Mutational steps in a minibinder against a Dialister methyltransferase

The target was methylated-DNA--[protein]-cysteine S-methyltransferase from Dialister.

Target sequence: MKKSCVIQVPCGKLKITATGTHIIRCDWVDDIVVPPSTLLLKKAVYQINEYFNRERKIFELPLEMKGSAFEESVWNIIASIPYGKTVSYSEIARKIGNSNAVRAVGNACGHNPISIIVPCHRVTAKNNNGGYTGGIHLKYALWDVEQIKGKGR

Starting binder sequence: SLEERVEEAFRRAKGNPVALQMIVEEEGLMDDPEAEREAARIMVRLLRERMGDYAEEYVEQLMEAYRRRKRERAAR

A model of the two together, with the target as the first chain:
């Protein structure tokens, strides 16, 4: 039994999807606002609002991410990047034991099911700021919340 | 021992740092200041394999969140 809401945040709209027990998606959308209908969704909205107010650095929500074993290993490393810090695609590839998998790591980052809460916006390329699903302006908005500078900013 | 219990929580959390913190807190493994400090040191050690040099910073952020929740409960 899945439920969703759509909320406005400073840089766009987020659709948050949960089961009765776990958050499973957070997507950038252009949908009509729909209020949270479950306690878990209300908790997620509350924490996301705190994040954008710079009052929260750690999301304390039950997450369930489904993907390939490779994707899940990448997302687990991404989940471990502290607020305000960045890690390159090549560093992640090295940590998963395959320094040649940089492009595949980038693809896994783009397939992140739970935006913001699993912080793929904290991942960069070695020599540039990297990309972001939904557009680079969203990545920079999240960087502004966390006071991450990046190149050319 | 505290170390054994935090290590078991780490296995139950499957290495997830937020889940680890929640299990450690739920089982009362940080109920006094010395237990809190020792649990934090053990969590840094366990998370270093996954997080490397960021383990200390991440645990610091987790403990800040924990202390915030403690203050909020005490204010009720």

All structures and binding outcomes described here were predicted by computation, and none was measured.

Step 1. M51V changed a methionine in the binder's helix 3 that lay against target S80. The mutation was predicted to be helpful, and the variant became the incumbent. Valine kept the contact, and binder P17 now reached S80 too, although binder Q61 lost touch with target P82. The shorter side chain may have let helices 2 and 3 close around the serine.

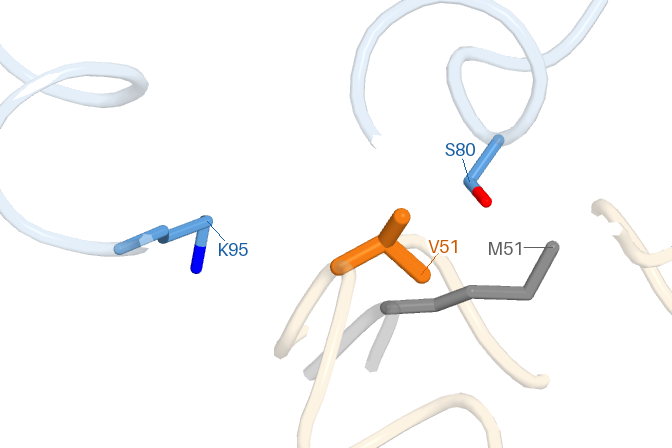
M51V beside target S80 and K95, with the old side chain in gray, the new one in orange and target residues in blue. Dashes in these pictures mark polar contacts in a single prediction; only those that persist from model to model count as bonds in the text.

Step 2. R69K replaced a helix 4 arginine that touched target E60 and formed a salt bridge with it. Predicted affinity was essentially unchanged, so the incumbent stayed. Lysine preserved both interactions, while binder E25 came near the like-charged E60. Either positive side chain appeared adequate here.

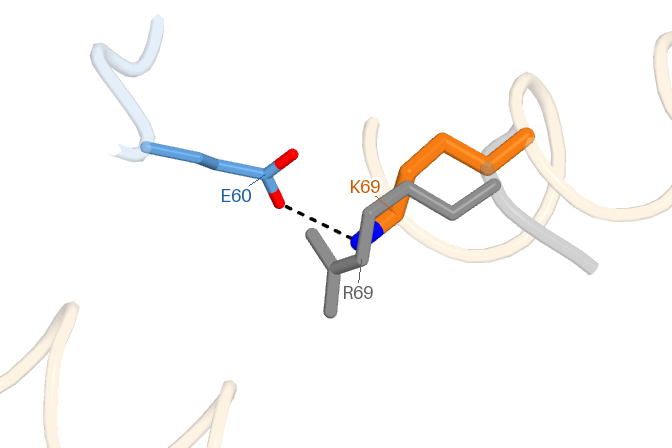
R69K next to target E60.

Step 3. G52A+E57L altered a loop glycine that grazed target K95 and a helix 4 glutamate resting on target K85. The pair scored far below the incumbent and was dropped. No reliable binding mode emerged. Leucine removed a negative charge beside a lysine, and alanine may have strained the loop, but the two effects could not be separated.

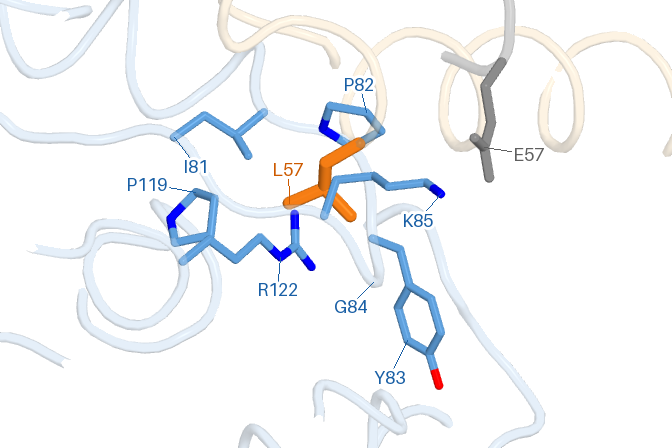
E57L overlaid on the incumbent's pose, near target P82, Y83, K85 and R122.

Step 4. R68Q+R69Q replaced two helix 4 arginines. Binder R68 formed a salt bridge with target E50, hydrogen-bonded to the backbone of target E55 and sat near the like-charged target R56, while binder R69 paired with target E60. Predicted affinity fell sharply, and the variant was discarded. Its placement on the target was uncertain, plausibly because neutral glutamines could sustain neither salt bridge.

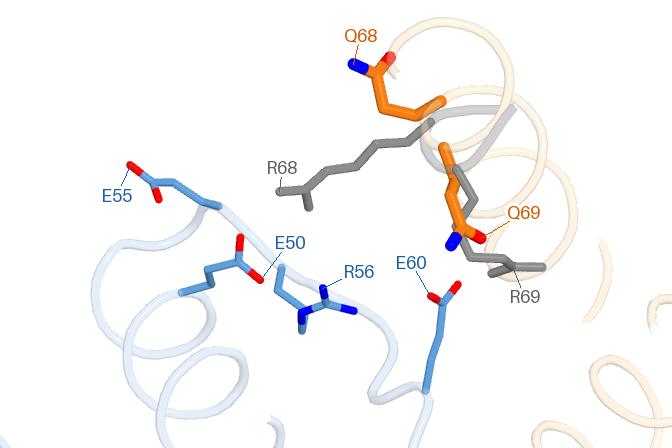
R68Q+R69Q with target E50, E55, R56 and E60.

Step 5. P17T+Y58K changed a helix 2 proline touching target S80 and a helix 4 tyrosine that contacted target I58, S80, I81 and P82 and hydrogen-bonded to the A79 backbone. Together they were predicted to boost binding, and both entered the incumbent. Binder T17 and K58 each touched S80 and bonded to the A79 backbone, and the lysine also retained P82, despite lying near the positive target R122. Binder G15 and N16 gained hydrogen bonds to target S80 and N76, respectively, and binder V18 reached target L63. The added polar contacts may have outweighed the loss of the aromatic ring, though neither mutation could be credited alone.

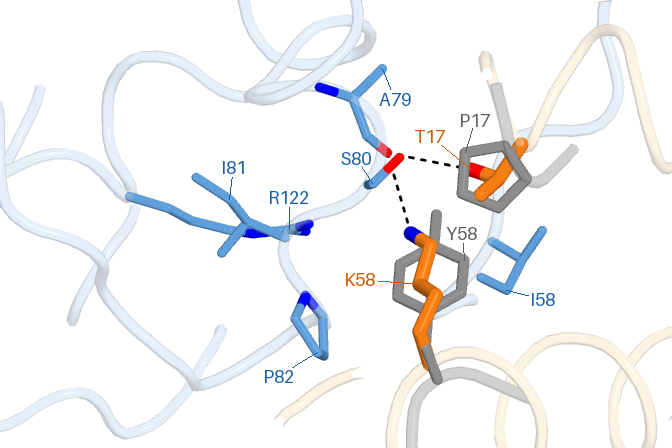
P17T+Y58K among target I58, A79, S80, I81, P82 and R122.

Step 6. G15H+L47Y+A65M involved a loop glycine whose backbone bonded to target S80, a helix 3 leucine at the fringe of S80, and a helix 4 alanine against target I58. The combination was predicted to be very harmful and was not kept. The complex could not be modelled with confidence. All three replacements added bulk, so crowding was a possible cause.

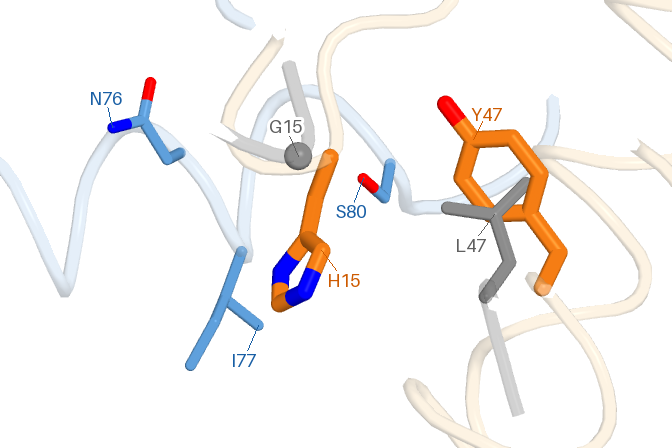
G15H+L47Y overlaid on the incumbent's pose, near target N76, I77 and S80.

Step 7. K58I replaced the binder lysine that bonded to the backbone of target A79 and lay on target S80 and P82, close to R122. Predicted affinity fell steeply, and lysine was retained. Isoleucine touched only P82, and the contacts of binder N16 with target N76 and binder V18 with target L63 disappeared. Tyrosine and lysine can both donate a hydrogen bond from the end of a long side chain, which isoleucine cannot. That ability probably mattered more than relieving repulsion from R122.

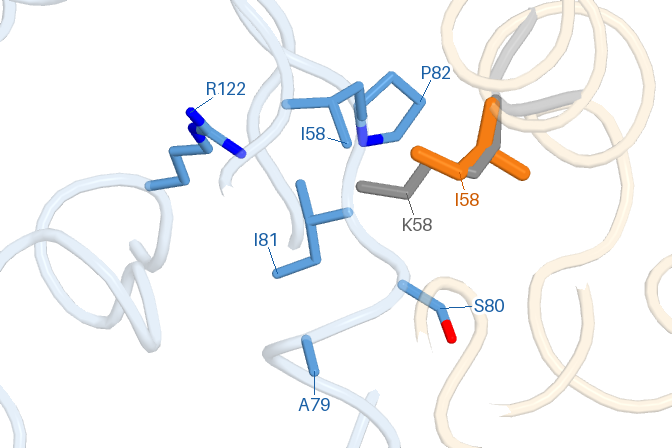
K58I with target A79, S80, P82 and R122.

Step 8. K58Q+A65Y changed the same lysine, with its bond to target A79, and the binder alanine facing target I58. This variant scored well below the incumbent and was set aside. It had no dependable bound structure. Glutamine can donate a hydrogen bond but may have been too short, or tyrosine may have been too large for the space beside I58.

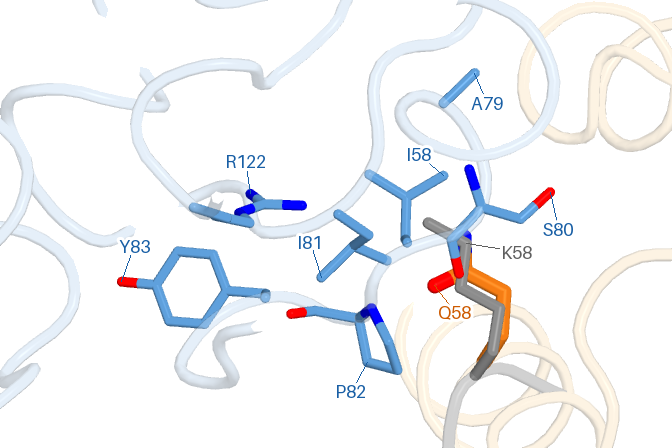
K58Q with target I58, A79, S80, P82 and R122.

Step 9. Q21I+Y54D replaced a helix 2 glutamine that touched and hydrogen-bonded to target E60, and a helix 4 tyrosine that covered target P82, K85 and V87 and bonded to the T86 backbone. The pair was predicted to be harmless but no improvement, leaving the incumbent in place. Isoleucine made no consistent contact, and aspartate kept only P82 and K85. Binder N16 also lost target N76, and binder E57 lost K85. The contacts did not explain this tolerance, although a negative charge near K85 might have offered some compensation.

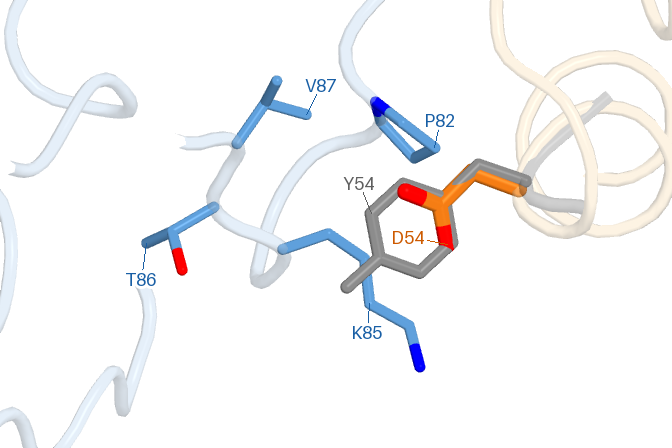
Y54D with target P82, K85, T86 and V87.

Step 10. L47F+Q61E altered the binder leucine bordering target S80 and a helix 4 glutamine that touched target I58, P82 and Y83 and bonded to the Y83 backbone. The mutations were predicted to diminish binding and were not adopted. Glutamate kept the bond and its contacts with I58 and P82, but no longer packed against Y83. Binder F47 and R50 engaged S80, and binder V18 met target E60, while binder G15, N16 and T17 all lost their hydrogen bonds to the target. The rearrangement around S80 may have cost more than it gained.

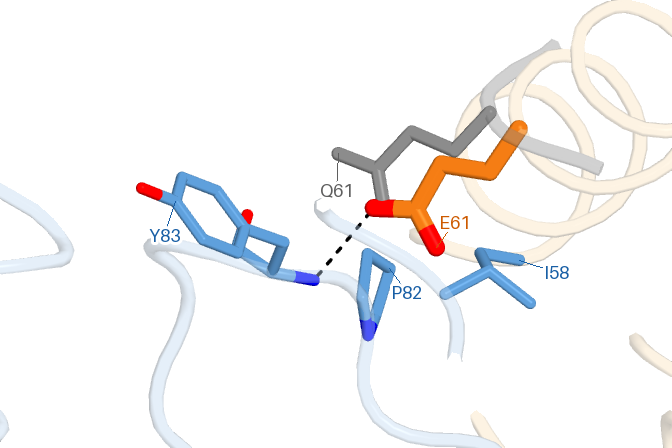
Q61E with target I58, P82 and Y83.

Step 11. Q61M changed only the binder glutamine that lay among target I58, P82 and Y83. It was predicted to be strongly harmful, so glutamine remained. No trustworthy pose was obtained. Methionine is similar in size but lacks the polar amide, suggesting that the hydrogen bond to the Y83 backbone was important.

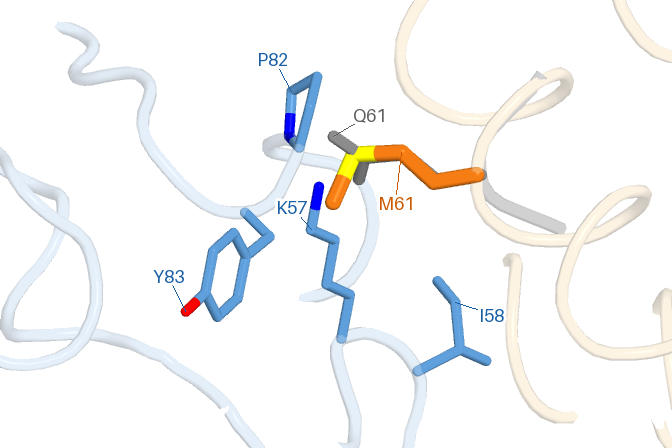
Q61M overlaid on the incumbent's pose, near target K57, I58, P82 and Y83.

Step 12. L47I exchanged the helix 3 leucine, which only brushed target S80, for its isomer. Predicted affinity fell substantially, and the mutation was left out. The binder could not be placed reliably, an effect that so marginal a contact did not explain. Branching closer to the backbone might have disturbed the binder's own helix packing.

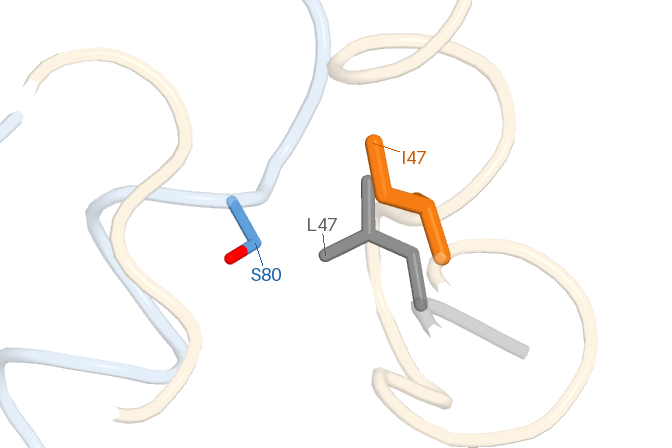
L47I overlaid on the incumbent's pose, beside target S80.

Step 13. K58I+Q61W replaced the two binder residues that bonded to the backbones of target A79 and Y83, on either side of P82. The result scored far below the incumbent and went no further. Its binding mode was unresolved. K58I had been very harmful alone in the predictions, so the share due to the bulky tryptophan was unknown.

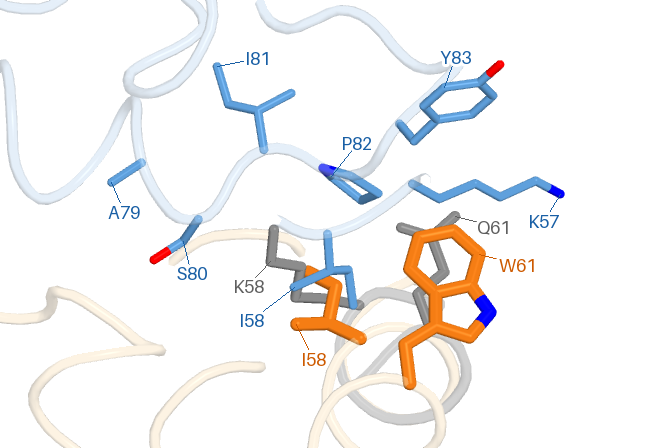
K58I+Q61W with target I58, A79, S80, P82 and Y83.

Step 14. E57A+R69D changed the binder glutamate lying on target P82 and K85 and the binder arginine paired with target E60. The pair was predicted to diminish binding greatly and was rejected. The model gave no clear docking arrangement. Aspartate would be expected to repel E60, and alanine removed a charge complementary to K85; either could have contributed.

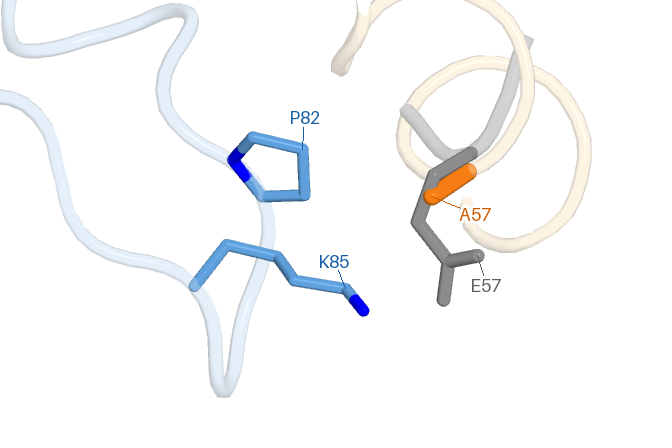
E57A with target P82 and K85.

Step 15. T17K+A65N replaced the binder threonine that touched target S80 and bonded to the A79 backbone, along with the binder alanine against target I58. A large fall in predicted affinity left the incumbent unchanged. No convincing complex was found. A long, charged lysine may have fitted poorly near binder K58, and polar asparagine may have been ill suited to the hydrophobic I58.

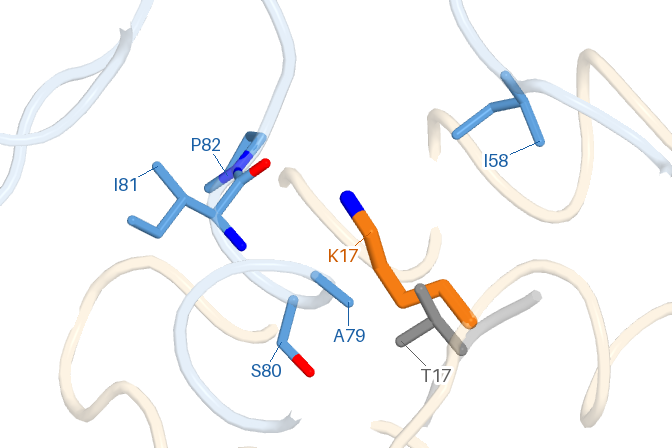
T17K overlaid on the incumbent's pose, near target A79, S80, I81 and P82.

Step 16. Q61L+L62I altered adjacent helix 4 residues that both touched target I58, the glutamine also bonding to the backbone of target Y83. The variant scored much lower than the incumbent and was abandoned. Its bound geometry was uncertain. Like methionine, leucine at position 61 could not make the hydrogen bond, which may have been enough to account for the result; L62I was not assessed alone.

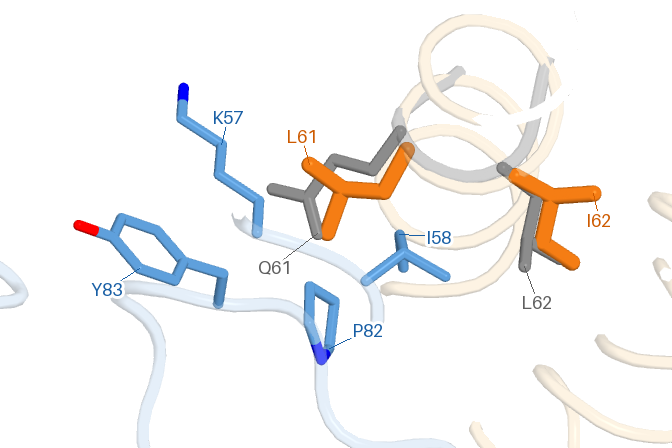
Q61L+L62I overlaid on the incumbent's pose, near target K57, I58, P82 and Y83.

Step 17. Q21M+E25P+K58E changed the binder glutamine bonded to target E60, a helix 2 glutamate with no consistent target contact, and the binder lysine bonded to target A79. These mutations were predicted to be highly harmful, and none was kept. No pose was well supported. Glutamate might have complemented target R122 but could not donate a bond to the A79 backbone, and proline may have disrupted helix 2.

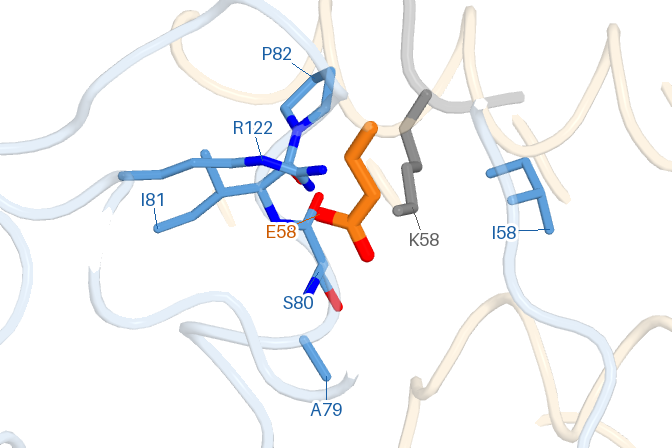
K58E overlaid on the incumbent's pose, near target A79, S80, P82 and R122.

Step 18. K14A+L62R+R69I replaced a loop lysine that skimmed target N76, the binder leucine on target I58 and the binder arginine paired with target E60. Predicted affinity fell markedly, and the incumbent stood. The variant lacked a credible bound pose. Placing a charge against I58 and removing the salt bridge to E60 were both plausible causes.

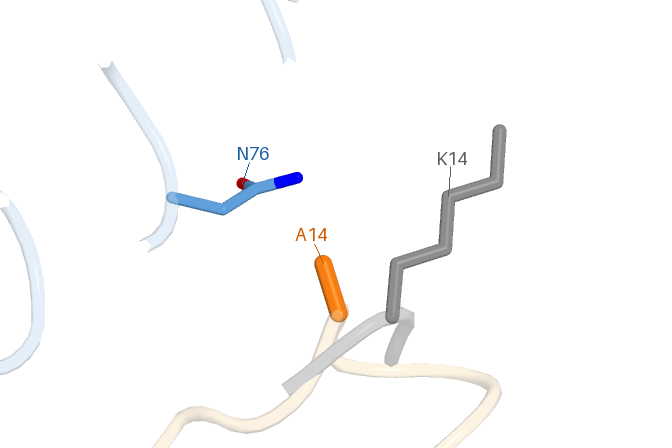
K14A overlaid on the incumbent's pose, beside target N76.

Step 19. T17P+M22Q+R50L changed the binder threonine at target A79 and S80, a helix 2 methionine lying on target E60, and a helix 3 arginine that only lightly touched target N76, I77, S80 and K95. The combination was predicted to boost binding greatly and became the incumbent. The restored proline packed against A79 and S80, leucine settled on I77 and S80, and binder V51 gained target I81, whereas glutamine hardly reached E60. Binder G15, N16 and V18 lost their contacts with target S80, N76 and L63, respectively. Closer nonpolar packing and the removal of a positive charge near K95 may have outweighed the lost hydrogen bonds, but no single mutation was isolated.

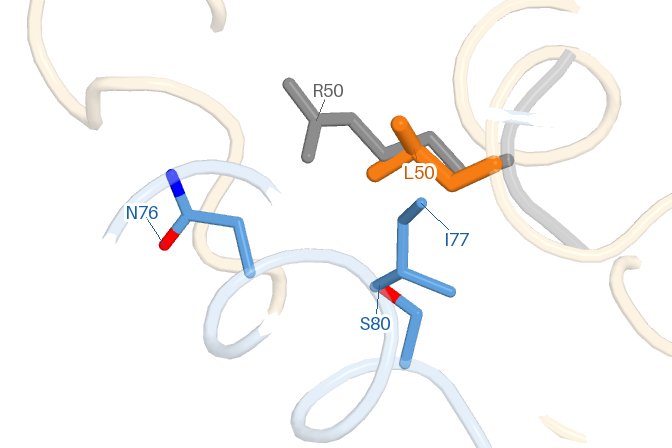
R50L with target N76, I77 and S80.

The step 19 variant was the best design overall. It carried M22Q+R50L+M51V+Y58K relative to the start, scored far above it and had a confidently predicted interface.

Final binder sequence: SLEERVEEAFRRAKGNPVALQQIVEEEGLMDDPEAEREAARIMVRLLRELVGDYAEEKVEQLMEAYRRRKRERAAR

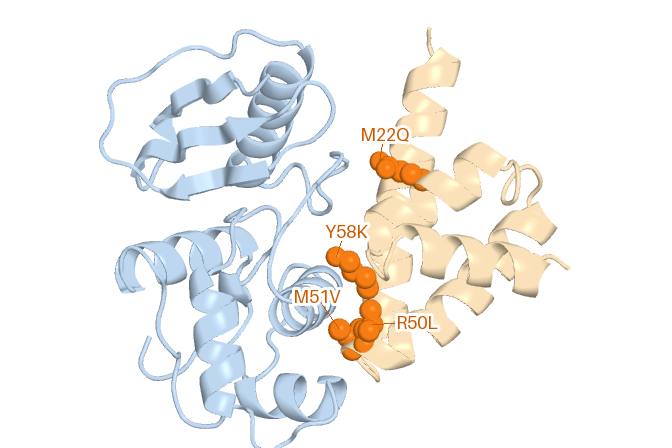
The final complex, with the target in pale blue, the binder in pale orange and side chains that differ from the start as orange spheres.

The predictions favored a binder that combined compact nonpolar packing with hydrogen bonds to the target's backbone. Binder P17, L50 and V51 covered target I77, A79, S80 and I81, with the backbone of binder K14 bonding to target N76. Binder L62 and A65 supplied nonpolar surface for target I58. Position 58 appeared to need a long hydrogen-bond donor such as lysine to reach target A79, and position 61 a polar group, preferably glutamine, for target Y83.

Complementary charges were favored around this center: binder E57 with target K85, binder R68 with target E50, and arginine or lysine at position 69 with target E60. Binder Y54 covered target P82, K85 and V87, although its replacement was tolerated in one double mutant.

The clearest things to avoid, each predicted to be very harmful alone, were isoleucine at binder positions 47 or 58 and methionine at 61. The predictions also disfavored enlarging A65 and removing the complementary charges, but that evidence came only from combined mutations.